# Side-chain swaps in a minibinder against MntR

The starting design was a 64-residue helical minibinder that rested its second and third helices against MntR, a bacterial transcriptional regulator. All structures and changes in binding described here were predicted by computation, and none was measured.

Target sequence: MVSSESLEMYLETILLLEKSHGHAHGVEIARELGVSKASVTKAMKKLQTRGFIYKESYGTITLTERGMELSSSIYKKHELIKRYLMHSLNLEESEAEENACRMEHIVTDSFIKAAKTYLESQDILFR

Starting design: MSSAEAEEVLREFRAAAEAAGYSPERIRRKEEYLRRLAERAERDPELRMRFYFEHRRMMFRIRQ

Backbone model:
């Protein structure tokens, strides 16, 4: 669980850097997450082994199709959980956002599926 | 992570959030969350990484 959560944070960080700069480098990832370059190297090896990234020339890291799908899913989970908590539990936005941040890396797929079904039944889903 | 380190990061967030028109209450709640995380992260590298990750995500959303 903990190591899987860390890898998801790395993966989403790669996605956000690509959206902001068009590319991601190991040095950038280390800076953005406040971790050592050695930690990034170790995490990138694990992500590459799992088929989520390619390593390219000059330290460039690129998401694979599977990596893009997973990182996009993680990014979208935050908004889904936030809206679910707001509409199902009447939480204020700031409280729902804090809980969504805490929950998004640990909830099961069946939780996400159920939350999505609920929001669809209420015509609340966006995008 | 140190208190001083966390407060510097929070100043960046506050400036951006104010510029983006976030209400004072919304800003205060998000700062409080990050502060609590930073306190827990004083001796926990994983929580330190989470603090920076959450900050990056918030900044991305503010500036998009």
């Amino acid at each position: 669980m903990v190591s899987s959560e860390s890898l998801e944070m790395y993966l989403e960080t790669i996605l956000l850097l690509e959206k902001s700069h068009g590319h991601a480098h190991g040095v950038e990832i280390a800076r953005e997450l406040g971790v050592s370059k050695a930690s990034v190297t170790k995490a990138m090896k694990k992500l590459q082994t799992r088929g989520f990234i390619y390593k390219e020339s000059y330290g460039t890291i690129t998401l694979t199709e599977r990596g893009m799908e997973l990182s996009s899913s993680i990014y979208k989970k935050h908004e889904l959980i936030k809206r679910y908590l707001m509409h199902s539990l009447n939480l204020e936005e700031s409280e729902a956002e804090e809980n969504a941040c805490r929950m998004e890396h640990i909830v099961t797929d069946s939780f996400i599926k159920a939350a999505k079904t609920y929001l669809e039944s209420q015509d609340i889903l966006f995008r | 992570m140190s208190s001083a380190e966390a407060e510097e990061v929070l100043r960046e967030f506050r400036a951006a959030a104010e510029a983006a028109g976030y209400s004072p209450e919304r800003i205060r709640r998000k700062e409080e969350y990050l502060r609590r995380l930073a306190e827990r992260a004083e001796r926990d590298p994983e929580l330190r990484m989470r603090f920076y990750f959450e900050h990056r995500r918030m900044m991305f959303r503010i500036r998009q």

Binder helix 3 supplied most of the interface. Its M49, Y52 and F53 covered a largely nonpolar patch around target M9, Y10, L33 and G34. Farther along, binder R57 reached target E12, H78 and E104, while binder F60 lay against target L16, K19 and Y75. Helix 2 faced an acidic stretch, where binder R26, K30 and R36 formed salt bridges with target E93, E97 and E98, respectively.

Each mutant carried one swap in the binder and was compared with the best design so far, called the incumbent.

## Along helix 3

The first mutant, E46A, left predicted binding essentially unchanged. The glutamate, near the start of helix 3, had formed a hydrogen bond with target S6, whereas alanine made no lasting contact. The salt bridge from binder R26 to target E93 also disappeared. The bond to S6 apparently added little, as is common for exposed polar groups that water can satisfy equally well. The starting design remained the incumbent.

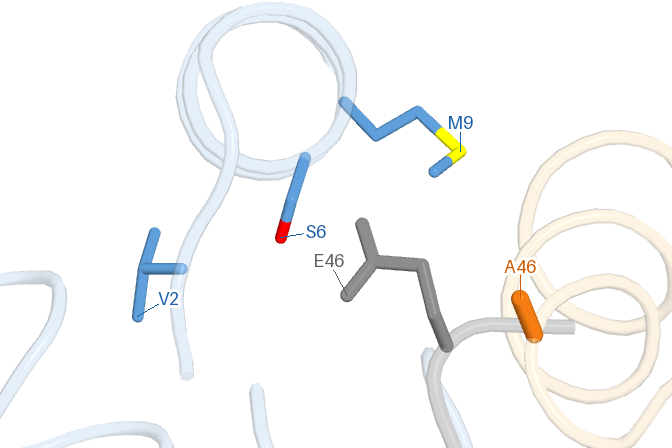
E46A is shown with the old side chain in gray, the new one in orange, and target V2, S6 and M9 in blue. Only one of the repeated predictions is pictured each time, with dashes for its possible hydrogen bonds; only those that persist from model to model count as bonds in the text.

At the other end of the helix, R63E improved predicted binding. Arginine had found no stable partner, and glutamate only grazed target S20. Elsewhere, binder R26 lost its salt bridge to target E93, and binder R50 its hydrogen bond to the backbone of target C101. These contacts did not explain the gain, although a negative charge may have been better suited to the neighborhood of target K19. R63E was carried forward.

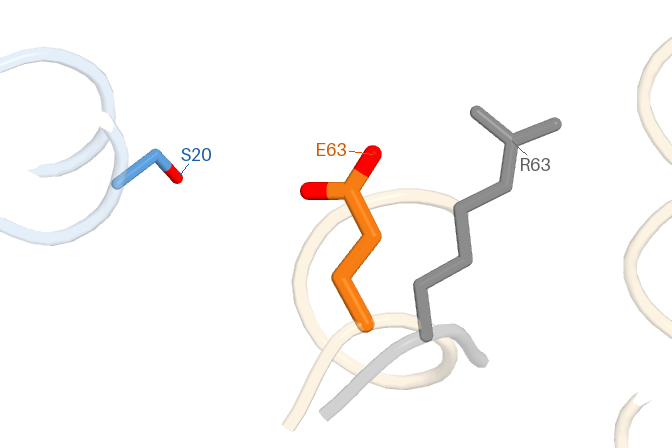
R63E is shown beside target S20.

F53L brought a large improvement in predicted binding. In the middle of helix 3, phenylalanine had pressed against target M9, E12 and L33, and leucine kept only M9 and E12. Around it, however, binder E46 settled against target M9, binder R29 met target E92, and binder R26 regained target E93. A smaller side chain that was still hydrophobic may have let both helices seat more comfortably. The mutant, with R63E and F53L, became the incumbent.

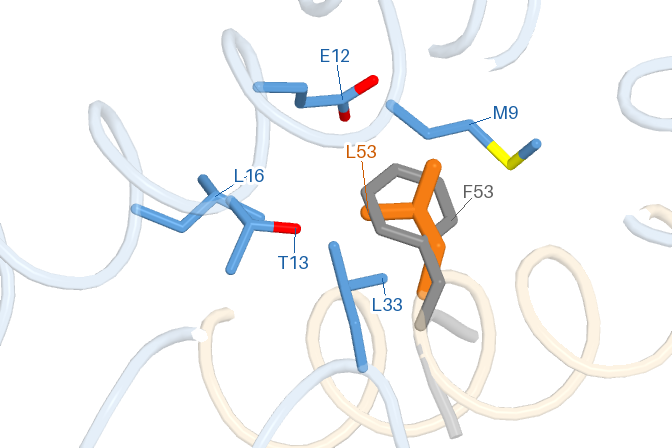
F53L is shown with target M9, E12, T13, L16 and L33.

## Beside the target's loops

With R29A, predicted binding stayed about level. This helix 2 arginine had lain against E92, in a target loop, and formed a salt bridge with it. Alanine merely brushed target S94, and binder M49 lost contact with target L33. The ion pair seemed dispensable, perhaps because its attraction was offset by the cost of restraining a long, well-hydrated side chain. The swap was not kept.

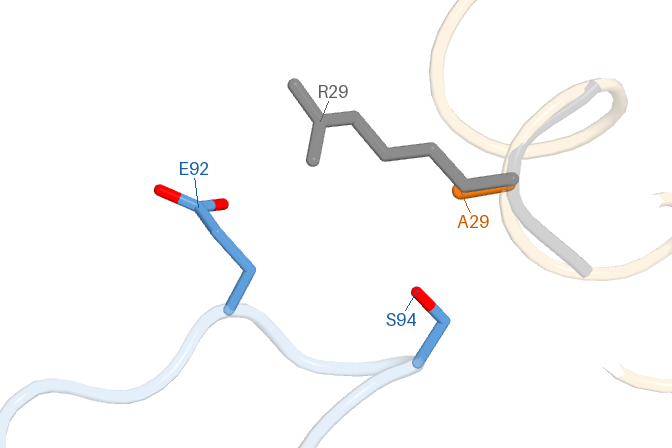
R29A is shown near target E92 and S94.

Y52M made no appreciable difference to predicted binding. The tyrosine on helix 3 had covered target E32, L33 and G34, where a helix runs into a loop. Methionine retained E32 and L33. Binder R50 gained a hydrogen bond to target H105, while binder M49 slipped away from target L33. A flexible nonpolar chain appeared able to stand in for the ring, but the incumbent kept its tyrosine.

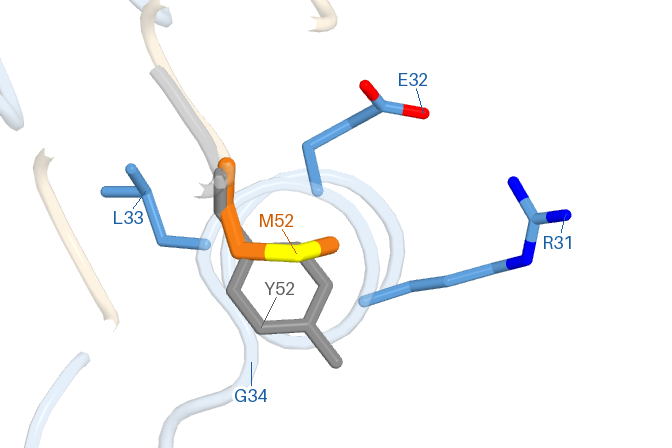
Y52M is shown with target R31, E32, L33 and G34.

Predicted binding improved with M49L, one turn earlier on helix 3. Methionine had touched target M9, Y10, L33 and V35, and leucine exchanged the V35 contact for one with S6. Binder R50 also formed a hydrogen bond with target H105, and binder R56 came to rest on target L17. Leucine is branched and has fewer rotatable bonds than methionine, so it may have filled this hydrophobic site with less loss of freedom. M49L joined R63E and F53L in the incumbent.

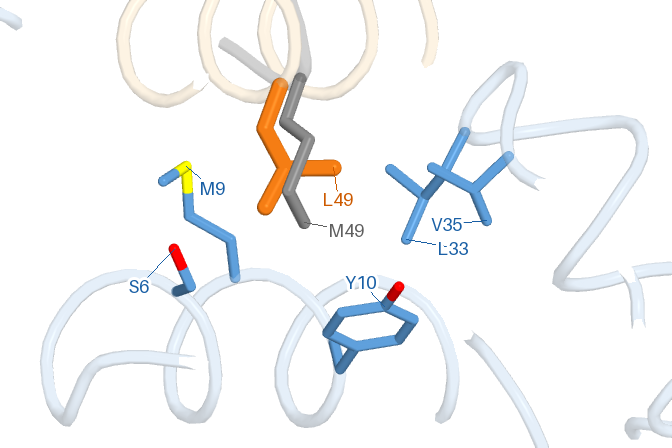
M49L is shown among target S6, M9, Y10, L33 and V35.

## Charged side chains across the interface

R57V sharply reduced predicted binding. From helix 3, arginine had formed salt bridges with target E12 and E104 while lying against target H78 and hydrogen bonding to it. The valine mutant could not be placed reliably on the target, so its contacts were unknown. A short, uncharged side chain presumably could neither reach nor satisfy this polar cluster, and valine is also a poor helix former. The incumbent stood.

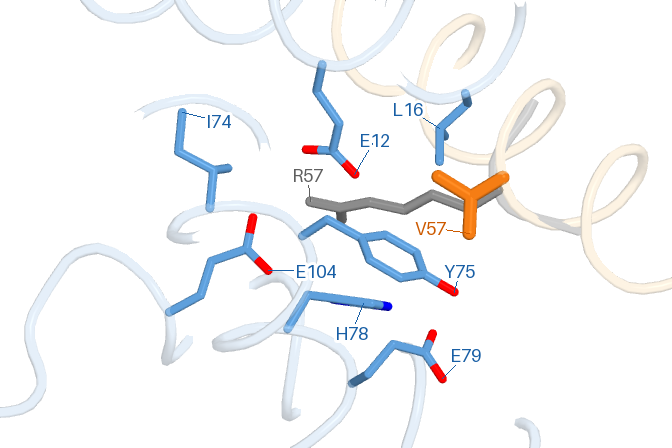
R57V, laid onto the earlier design's pose, is shown with target E12, L16, I74, Y75, H78, E79 and E104.

On helix 2, R36M also caused a large reduction in predicted binding. Methionine still lay against target E98, but the arginine's salt bridge to that residue was gone, and binder L49 lost contact with target Y10. This suggested that the position needed a positive charge, since a nonpolar chain can shield a carboxylate from water without offering it a partner. R36 was retained.

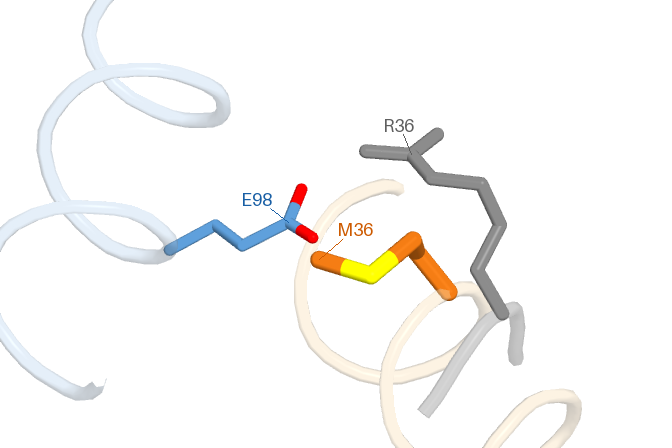
R36M is shown next to target E98.

Predicted binding fell steeply with R48Y, near the start of helix 3. Arginine had donated a hydrogen bond to the backbone of target G34. Tyrosine also bonded to that backbone and added packing against target G34 and V35, while binder E46 no longer sat close to the like-charged target E5. These changes looked favorable and did not account for the loss. Removing a positive charge near an acidic target may have contributed. The mutant was discarded.

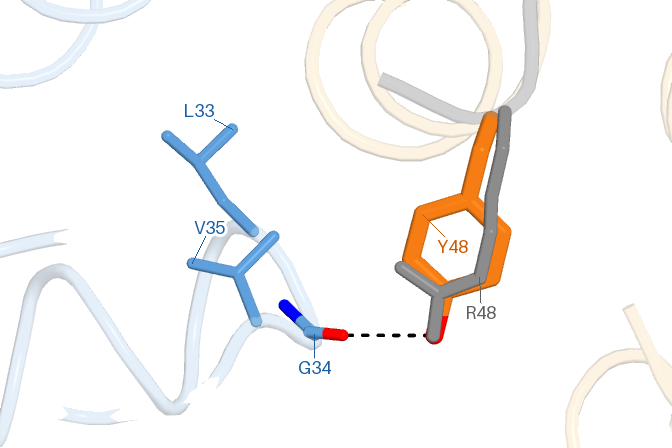
R48Y is shown with target L33, G34 and V35.

R40V left predicted binding much as it was. The helix 2 arginine had been close to target R102, a potentially repulsive pairing, and valine had no persistent contact with the target. The binder's own E12 gained a salt bridge to target R31, and binder R29 gained a backbone hydrogen bond with target S94. The repulsion was probably weak, as exposed charges are screened by water and can bend apart. The incumbent did not change.

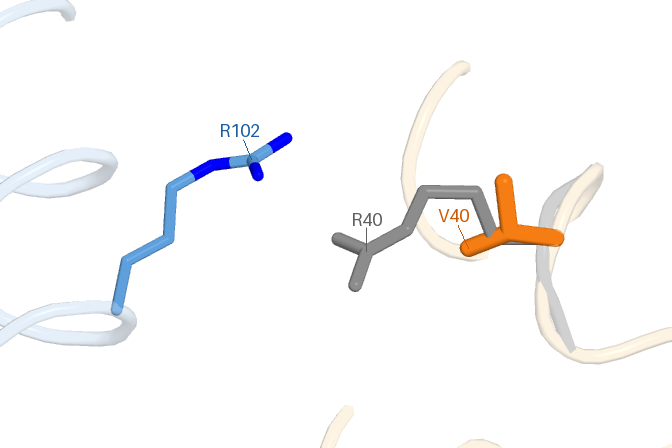
R40V is shown near target R102.

E63K, a charge reversal at the end of helix 3, greatly reduced predicted binding. In the incumbent, glutamate now formed a hydrogen bond with target S20, whereas lysine only skimmed target H21. Both arginine and lysine had therefore fared worse than glutamate here, which pointed to a preference for a negative charge or a hydrogen bond acceptor. E63 stayed.

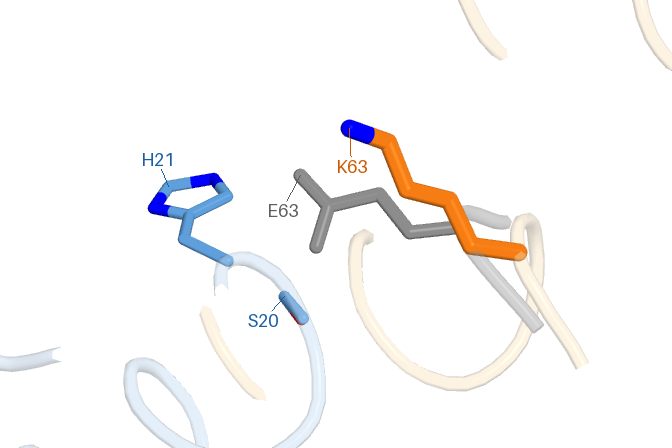
E63K is shown beside target S20 and H21.

R57K strongly reduced predicted binding. Lysine preserved the salt bridges to target E12 and E104 but lost both the hydrogen bond and the packing with target H78. Although binder L49 gained target V35, binder E54 came near the like-charged target E104. Binder R26 and R50 lost their salt bridges to target E93 and E104, and binder R29 its packing on target E92. Together with R57V, this implied that charge alone was insufficient: the site seemed to need arginine's flat guanidinium group, which can donate hydrogen bonds in several directions. R57 remained in place.

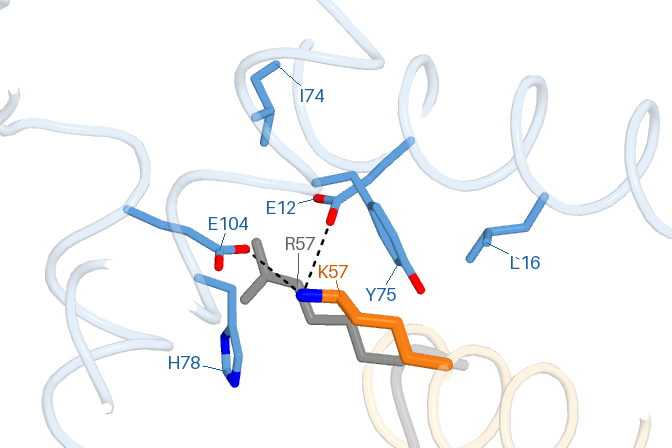
R57K is shown with target E12, L16, I74, Y75, H78 and E104.

Predicted binding was much reduced by E54L, in the middle of helix 3. Glutamate had rested on target C101, while leucine left that residue and made only glancing contact with target E97. Binder L49 lost target Y10, and binder R50 lost its salt bridge to target E104. One possibility was that E54 helped orient R50, a helical turn away, in a way that leucine could not. The swap was dropped.

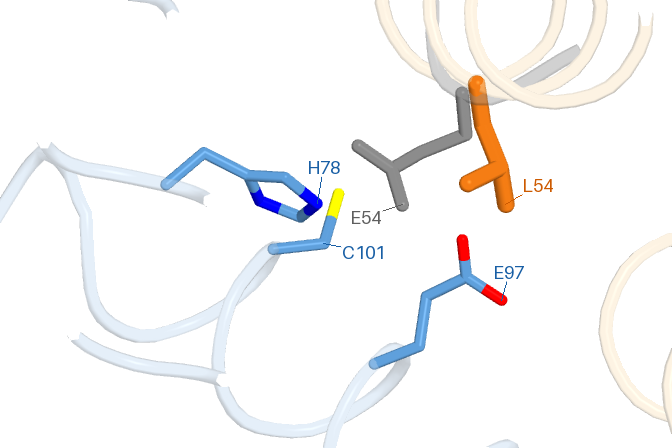
E54L is shown with target H78, E97 and C101.

R26D reduced predicted binding. On helix 2, the salt bridge with target E93 gave way to a close approach of negative charges. Binder K30 moved away from the like-charged target K82 but lost its salt bridge to target E97, and binder E54 now sat near that same glutamate. Repulsion from this acidic stretch was the likely cause, and the incumbent kept R26.

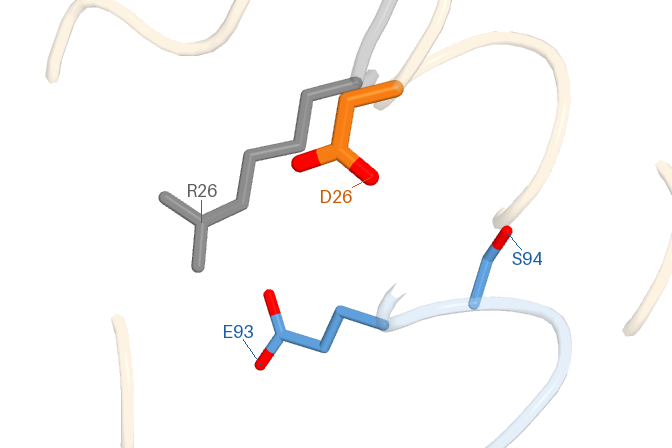
R26D is shown near target E93 and S94.

## The nonpolar contacts of helix 3

F60W lowered predicted binding by a wide margin. Phenylalanine had fitted against target L16, K19 and Y75, and tryptophan touched all of these as well as S20. However, binder R56 lost its contact with target L17, and binder L49 with target Y10. The larger ring may have shifted the helix enough to loosen packing along its length. F60 was kept.

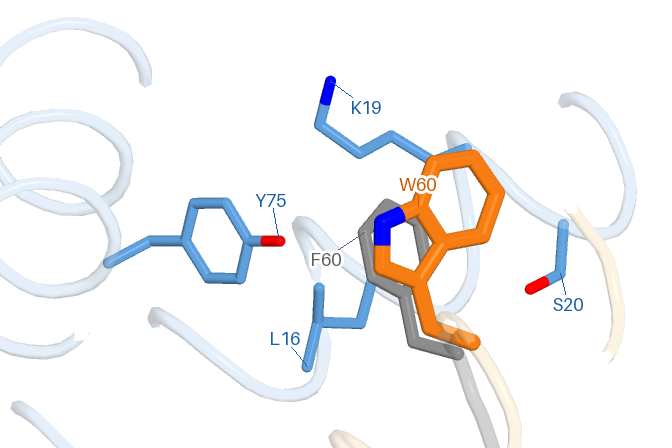
F60W is shown against target L16, K19, S20 and Y75.

With L49Q, predicted binding was reduced. Leucine had nestled among target S6, M9, Y10 and L33. Glutamine instead formed a hydrogen bond with S6 and leaned on target V35. The new polar bond apparently did not repay the lost hydrophobic packing, so the incumbent was left as it was.

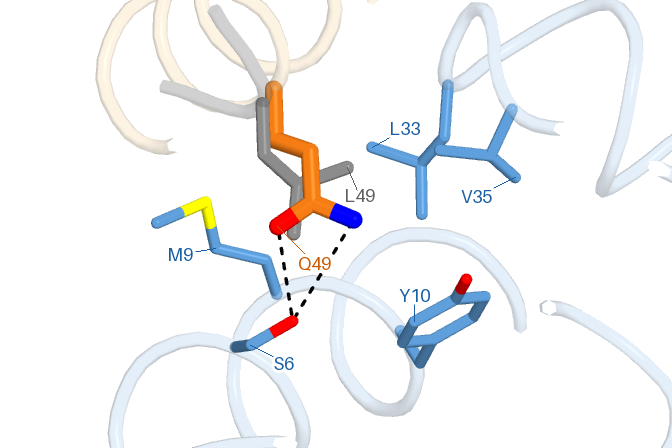
L49Q is shown among target S6, M9, Y10, L33 and V35.

L49F, at the same position, also reduced predicted binding. Phenylalanine kept all of leucine's partners and added target V35, so lost contacts were not the explanation. With leucine ahead of methionine, glutamine and phenylalanine, the site seemed to select for a compact shape as well as nonpolar character. L49 was retained.

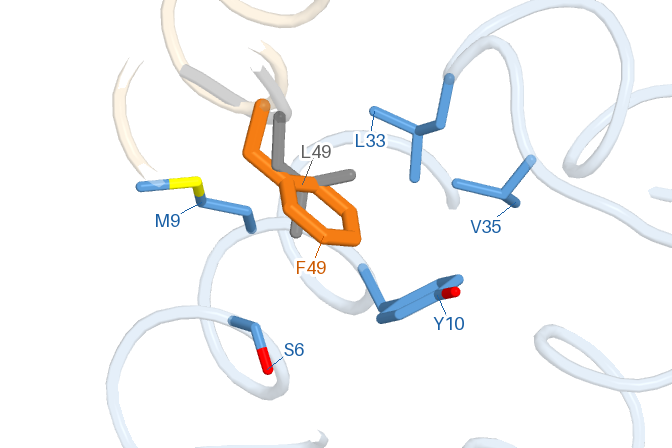
L49F is shown with target S6, M9, Y10, L33 and V35.

Predicted binding was effectively unchanged by Y52F. In this incumbent, tyrosine lay over target L33 and G34, and phenylalanine covered both along with target E32. As the methionine mutant had suggested, the hydroxyl group appeared to contribute little. The swap was not adopted.

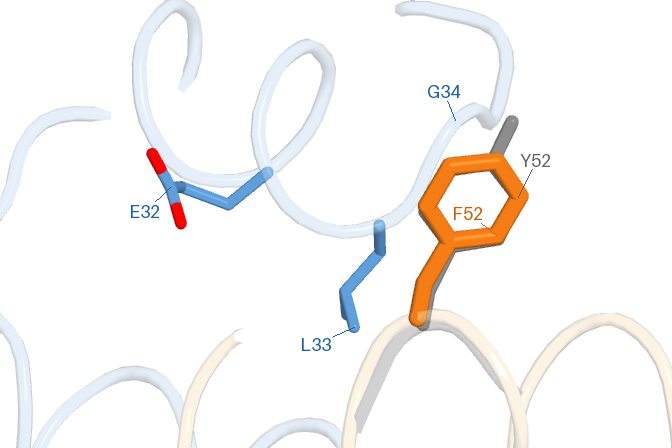
Y52F is shown beside target E32, L33 and G34.

Y52W produced a large drop in predicted binding. Tryptophan kept tyrosine's contacts with target L33 and G34 and added E32, just as phenylalanine had. Elsewhere, binder K30 gained a backbone hydrogen bond with target S94, and binder R56 came off target L17. The local contacts did not explain the drop, but since methionine and phenylalanine were tolerated, the bulk of the indole ring was a plausible cause. The incumbent kept Y52.

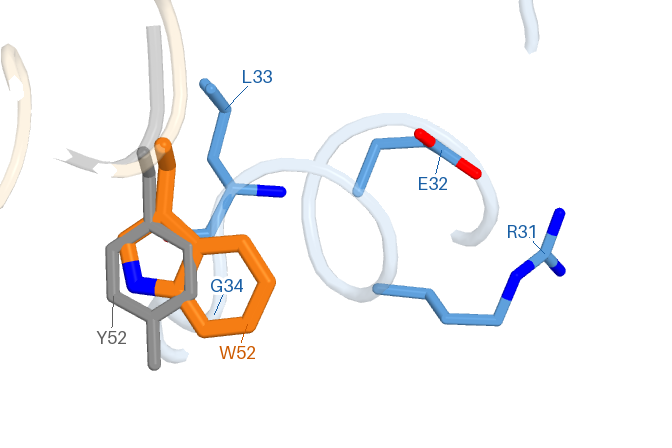
Y52W is shown with target R31, E32, L33 and G34.

## The whole interface

The best design overall carried M49L, F53L and R63E, all on helix 3. Its predicted binding was greatly improved over that of the starting design, and its interface was modelled with confidence.

Final design: MSSAEAEEVLREFRAAAEAAGYSPERIRRKEEYLRRLAERAERDPELRLRFYLEHRRMMFRIEQ

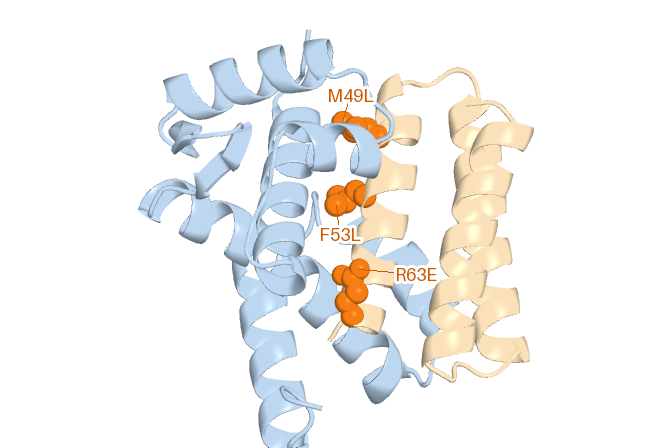
The final complex is shown with the target in pale blue, the binder in pale orange, and the side chains changed by M49L, F53L and R63E as orange spheres.

The predictions favored a binder that brought moderately sized hydrophobic side chains to the patch around target M9 and L33. Leucine was the best residue tried at binder positions 49 and 53, while position 52 accepted tyrosine, phenylalanine or methionine. Against target L16, K19 and Y75, binder position 60 did better with phenylalanine than with a larger ring.

Among the polar contacts, the predictions favored arginine at binder position 57 to engage target E12, H78 and E104 together. They also favored arginine at binder positions 36 and 26, opposite target E98 and E93, and at 48, beside the backbone of target G34. Glutamate was preferred at binder position 54, against target C101, and at 63, near target S20. Binder positions 29, 40 and 46 each tolerated a small nonpolar replacement.

The choices to avoid, by these predictions, were tryptophan at binder position 52 or 60, glutamine or phenylalanine at 49, a negative charge at 26 and a positive one at 63. The uncharged replacements tried at 36, 48, 54 and 57 were also costly, as was even lysine at 57. Predicted binding to this surface seemed to depend more on matching size, shape and charge than on adding contacts.